Substitutions in an antibody against a fatty acid kinase subunit A-like protein

The target is the fatty acid kinase subunit A-like middle domain-containing protein from unclassified Candidatus Omnitrophota.

Target sequence, possibly a single domain: MITKYALEFILHSKDSSPEIIKNSLAEFGNGLVVSLDSTQKENCNYRVSMITEDPTLVFDLCSQLGRIRSVKVQEAVV

Starting Fv, numbered sequentially along each chain: VH: QVQLVQSGAEMKKPGASVKVSCKASGYNLMYGAIHWVRQAPGQGLEWMGWIHALIDKANYAQKFQDWVTMTRDTSINTAYMELRLRSDDTAVYYCARPQGHSQGDKKDDWGQGTLVTVSS VL: DIQMTQSPSFLSASVGDRVTITCRASQGISNDLAWYQQKPGKAPKLLIYAASNLHRGVPSRFGGSGSGTEFTLTISSLQPEDFATYYCQQRYSMPYTFGPGTKVEIK

Backbone model:
């Protein structure tokens, strides 16, 4: 049985774009959504959500792209 | 236009090493993973692992753990796969930038393949 | 590791035939299944991702279905350029294993 995790977090990145974030993460989870965070007043804040088997890898990748905030991690259906 | 261009064919003896290069053009290698897949003559495809260039981190299939090393040089947009060769490692070795899990409109870029022949 | 099997191993068909290839996983992989086409001396080409979605530029005669452990690739009207070997690959969990392939030959 392989455990999946639902992740949601805010990524603050001024040197990135939705496309760079998507390309970096697309292989490591399903349901990847990257959008500008409408609850923040800055264009550099991205809301990211996905389901992954390896949250640590996702966070390692994102920490190279910017700062991670508001992390939610929940074990997905199994 | 994305291209992955691999180094040329190699002929080696068992116990030697080979380092296959995969030069990317048309996109920045840093923002994604390169997968390595091999195919022995007349056989199917075998996934070896991937390297994500942004974090210089590789994940290997257990069969290839400890005799395969995947690296990259982002300054020349190039990924590498190095093998310590055994007599049964004759194969075509591909690098690829495959489509992600369930993402639409994703990439499907493959190198032309590198034949590595191990003579007994 | 998740083992993938395919049936049949070989398929002999004529231009215009409907062709169905089956792929099975040793455990549930949701819809994280891709189909590839490979011609001799060439790199594989992606046909189908996420079990049922056509990759950009793939002709509509190709279709995929299935979820969980059993998946099919269908070619509704086989064309001369479709004689190739077809592989499934699970992308659910590493290592991302391929099926052994199905060779489609001209009758």

Every structure and binding effect described here is a computer prediction, not a measurement.

1. What happens when VH Trp50Lys and VH Ile55Tyr are made in CDR-H2? Predicted affinity falls sharply, so the starting design stays. Trp50 originally rests against target Phe28 and Leu57, and Ile55 against target Asp60 and Leu61. The mutant cannot be placed reliably, leaving its contacts unknown. A charge beside hydrophobic residues or an oversized ring could be responsible.

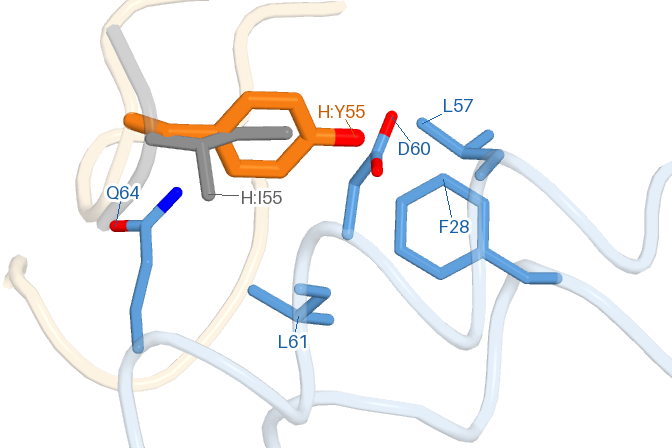
VH Ile55Tyr with target Phe28, Leu57, Asp60, Leu61 and Gln64; in close-ups, old side chains are gray, new ones orange and target residues blue. The close-ups each come from a single predicted structure, whose polar contacts are dashed; a bond that most other predictions lack is treated as absent in the text.

2. How does the pair VH Lys57Arg and VL Tyr96Arg fare? It is predicted to strengthen binding, and both substitutions are kept. In CDR-H2, Arg57 preserves the salt bridge to target Asp60 and adds packing against target Leu57. In CDR-L3, Arg96 hydrogen-bonds to the backbone of target Glu27, as tyrosine did. Arginine plausibly suits these acidic surroundings, though neither substitution can be credited alone.

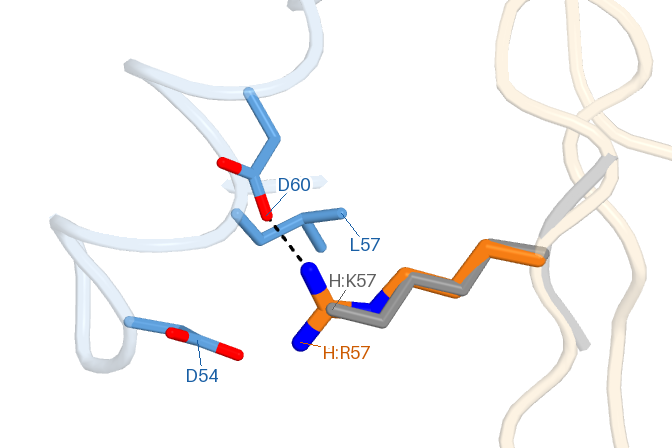
VH Lys57Arg with target Asp54, Leu57 and Asp60.

3. What does VH Tyr31Glu do in CDR-H1? Predicted affinity hardly moves, and Tyr31 stays. Packing against target Ile20 and Leu65 gives way to backbone hydrogen bonding with target Ser24. Meanwhile, VH Ile55 reaches target Gln64, and VL Arg96 forms a salt bridge with target Glu27. These gains may offset the missing ring.

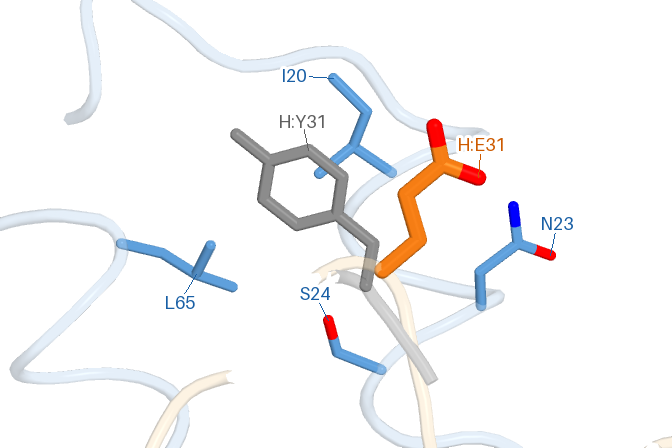
VH Tyr31Glu with target Ile20, Asn23, Ser24 and Leu65.

4. Does VL Asp32Asn, in CDR-L1, make a difference? The mutant is expected to be a weaker binder and is dropped. Both side chains hydrogen-bond to target Asn30, but VL Ser93 loses its hydrogen bond to target Glu53. That loss may matter, and a charged aspartate may also accept a hydrogen bond better than a neutral amide.

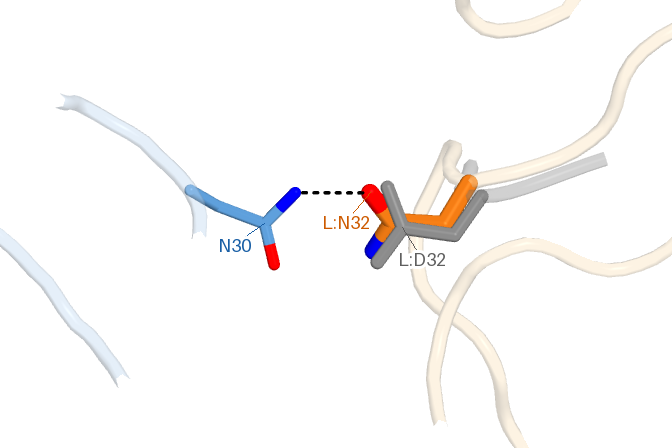
VL Asp32Asn with target Asn30.

5. What follows from VH Leu54Met with VL Ser93Val? The result is a predicted loss, so neither is kept. Met54 covers target Leu61, Gln64 and Leu65, just as leucine did. Val93 still touches target Ile2 but, lacking a hydroxyl, merely packs against target Glu53 where serine made a hydrogen bond. VL Arg96 gains a salt bridge to that glutamate, yet VL Ile2 and Tyr92 leave target Ile2, and VL Met94 leaves target Phe28. Looser VL packing is a plausible cause.

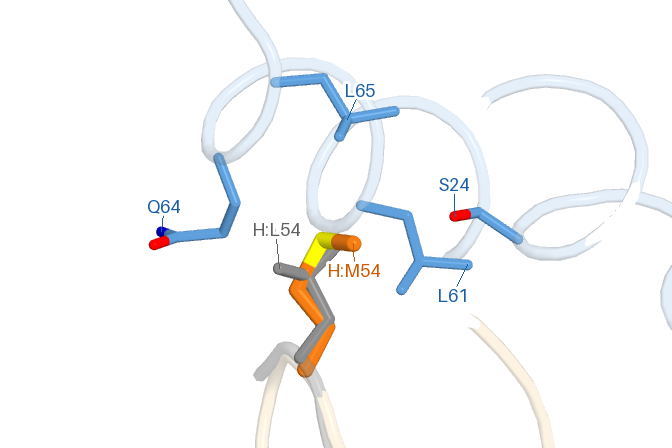
VH Leu54Met with target Ser24, Leu61, Gln64 and Leu65.

6. How do VH Tyr31Arg and VL Gln27Phe perform together? They are predicted to weaken binding and are set aside. In CDR-L1, Phe27 settles against target Ile2, which glutamine only grazed. Arg31, however, gives up target Ile20 and Leu65 and merely brushes target Asn23 and Ser24. VH His52 also loses its hold on target Ser24, and VL Met94 on target Phe28. Together these losses seem to outweigh the added packing.

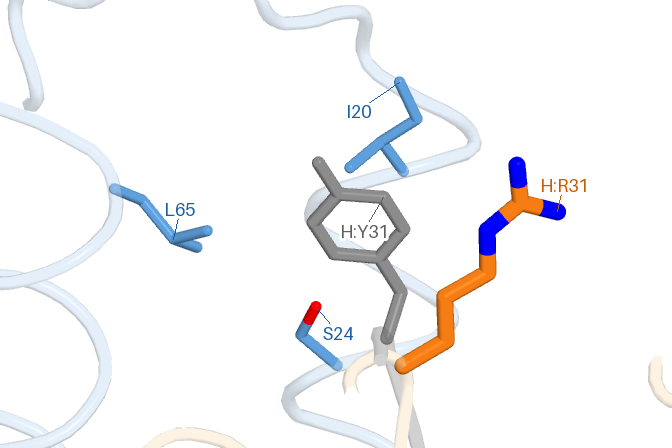
VH Tyr31Arg with target Ile20, Ser24 and Leu65.

7. What comes of VH Met30Leu and VH Gly32Phe in CDR-H1? Predicted affinity rises, making this the best design so far. Neither methionine nor leucine at 30 has a lasting target contact. Phe32 lays a ring against target Asn23, which glycine scarcely reached, while VH Tyr31 slips off target Leu65. The added surface may explain the gain, but an indirect contribution from Leu30 remains possible.

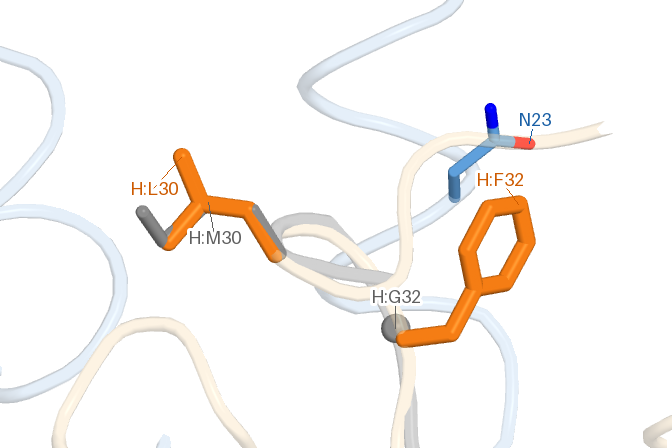
VH Gly32Phe and VH Met30Leu with target Asn23.

8. What is the effect of VH His52Leu plus VH Arg57Ile? This mutant is far inferior by the score and is discarded. His52 hydrogen-bonds to the backbone of target Ser24 and packs against Ser24, Phe28 and Leu61; leucine touches only target Phe28 and Leu57. Ile57 loses the salt bridge to target Asp60 and only grazes target Leu57. Nonpolar side chains apparently cannot replace this pair of polar anchors.

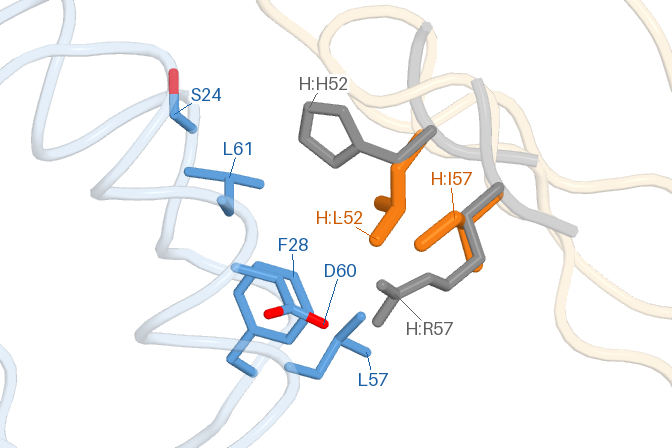
VH His52Leu and VH Arg57Ile with target Ser24, Phe28, Leu57, Asp60 and Leu61.

9. And VH Arg57Trp with VH Gln103Trp? The predicted loss is large, and neither is retained. Trp57 trades the salt bridge to target Asp60 for packing on target Phe28 and Leu57. In CDR-H3, residue 103 moves from target Ala26 to Lys22 and Leu32. Neighbors shift too: VH Trp50 exchanges target Leu57 for Glu27, VH His101 exchanges packing on target Asn30 for Ala26, and VL Ser93 leaves target Ile2. The bulky rings may displace the interface, and the missing salt bridge is again a suspect.

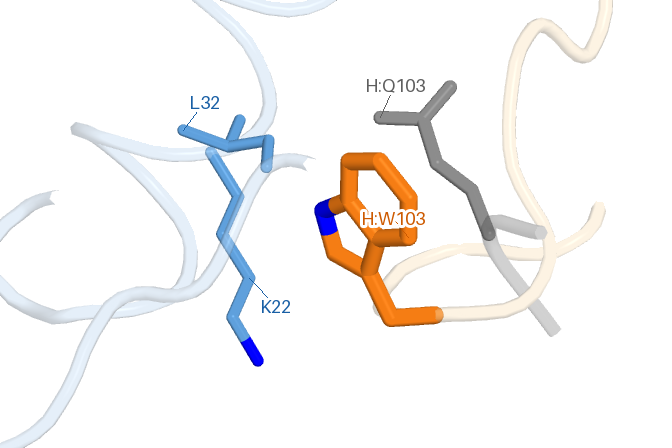
VH Gln103Trp with target Lys22 and Leu32, the old binder overlaid on the new pose.

10. Where do VH Tyr31His and VL Met94Ala lead? Predicted affinity falls, so both are dropped. His31 touches target Ile20, as tyrosine does. In CDR-L3, Ala94 keeps the backbone hydrogen bond to target Glu53 but lacks methionine's reach to target Phe28. That missing hydrophobic contact is the likelier explanation, although histidine may contribute.

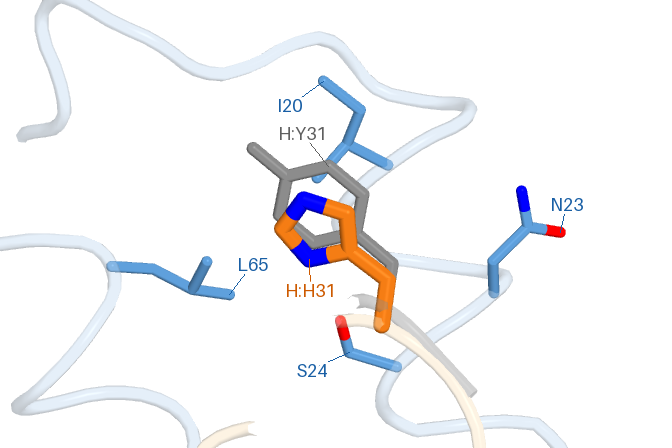
VH Tyr31His with target Ile20, Asn23, Ser24 and Leu65.

11. What about VL Ser93Thr? Predicted binding is essentially unchanged, and serine stays. Threonine retains both the packing on target Ile2 and the hydrogen bond to target Glu53, though VL Ile2 in the framework loses touch with target Ile2. Alongside the valine mutant, this suggests that the hydroxyl matters more than the extra methyl group.

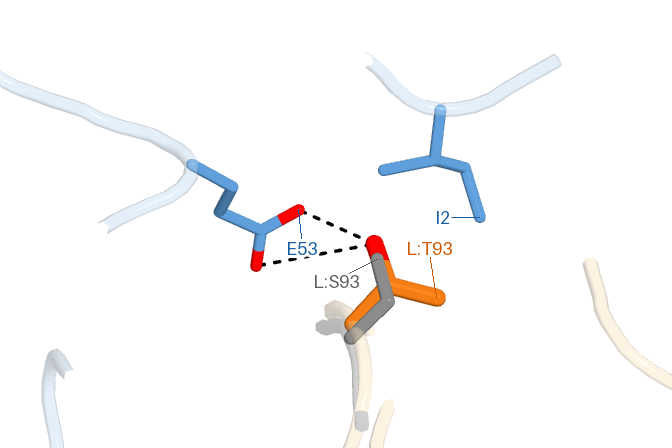
VL Ser93Thr with target Ile2 and Glu53.

12. How does VH Trp50Tyr compare with the best design so far? It is expected to be a stronger binder and is carried forward. Tyrosine keeps tryptophan's contact with target Phe28 but gives up target Leu57. The contacts do not explain the gain; perhaps the smaller ring fits with less strain.

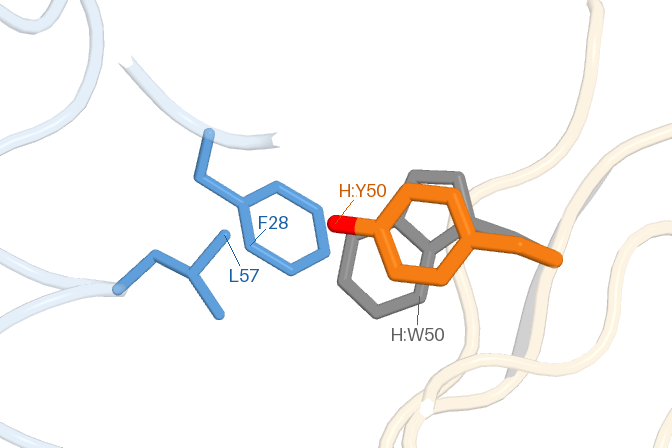
VH Trp50Tyr with target Phe28 and Leu57.

13. What do VH Gln103Ala and VL Tyr92Phe bring? The score is about level, so neither is adopted. Residue 103 has no persistent target contact before or after. In CDR-L3, Phe92 keeps the packing on target Ile2 and Lys4 and its own backbone hydrogen bond to Lys4, and also touches target Val78. The tyrosine hydroxyl appears dispensable.

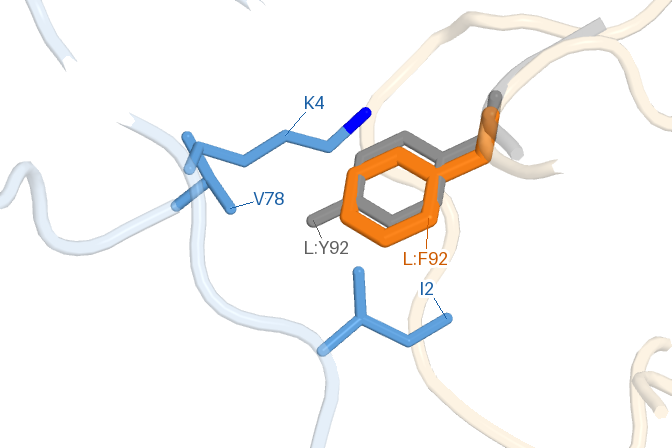
VL Tyr92Phe with target Ile2, Lys4 and Val78.

14. How do VH Tyr50Trp and VL Met94Leu turn out? They are predicted to weaken binding greatly, and both are rejected. Trp50 touches target Phe28 and regains Leu57, but it was already the less favored ring. Leu94 keeps the backbone hydrogen bond to target Glu53 yet misses Phe28, and VL Ser93 loses its hydrogen bond to Glu53. The size of the drop suggests that branched leucine adds a penalty of its own.

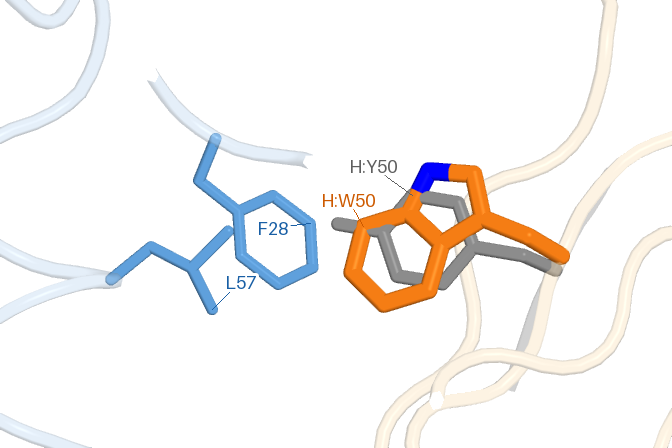
VH Tyr50Trp with target Phe28 and Leu57.

15. What results from VH Gly100Ala and VH Gln103Ala in CDR-H3? There is no clear predicted gain or loss, and the best design so far stands. Alanine's methyl group at 100 turns a glancing contact with target Ala26 and Glu27 into packing, while residue 103 still has no stable partner. So little added surface seems to be worth little.

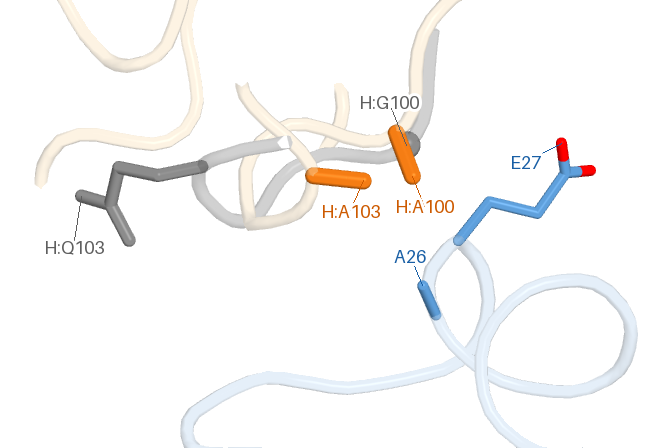
VH Gly100Ala and VH Gln103Ala with target Ala26 and Glu27.

The best design overall is mutant 12, carrying VH Met30Leu, Gly32Phe, Trp50Tyr and Lys57Arg, plus VL Tyr96Arg. It is far superior to the start by the score, and its interface is modelled with confidence.

Final sequence: VH: QVQLVQSGAEMKKPGASVKVSCKASGYNLLYFAIHWVRQAPGQGLEWMGYIHALIDRANYAQKFQDWVTMTRDTSINTAYMELRLRSDDTAVYYCARPQGHSQGDKKDDWGQGTLVTVSS VL: DIQMTQSPSFLSASVGDRVTITCRASQGISNDLAWYQQKPGKAPKLLIYAASNLHRGVPSRFGGSGSGTEFTLTISSLQPEDFATYYCQQRYSMPRTFGPGTKVEIK

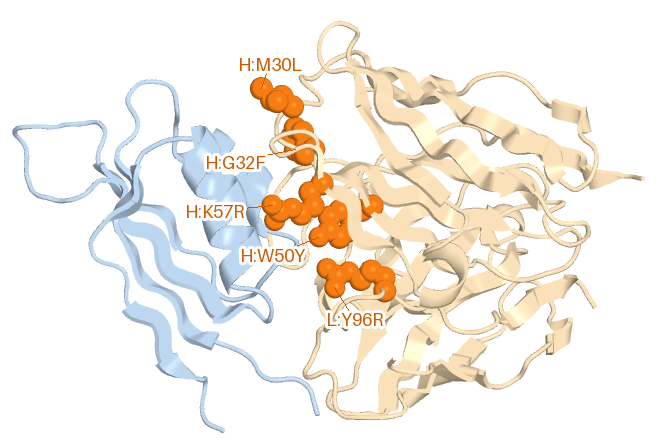
The final complex, with the target pale blue, the binder pale orange and side chains that differ from the start as orange spheres.

Against this target, the predictions favor hydrophobic cover around target Phe28, with tyrosine rather than tryptophan at VH 50 and a long, unbranched methionine at VL 94. VH Leu54 and Ile55 cover target Leu61, while rings at VH 32 and VL 92 meet target Asn23 and Ile2, respectively. VH 31 accepts either tyrosine or glutamate.

The favored polar anchors are VH His52 at target Ser24, a positive VH Arg57 at target Asp60, VL Arg96 at target Glu27, an acidic VL Asp32 at target Asn30, and a small hydroxyl side chain at VL 93 for target Glu53. VH His35, His101 and Lys106 also bond to target Glu27, Asn30 and Glu19, respectively, but are untested.

The predictions argue against neutralizing VL Asp32, replacing polar anchors with hydrophobic residues, putting lysine at VH 50, or losing the reach of VL Met94. All but the first of these warnings rest on paired substitutions and are therefore less certain.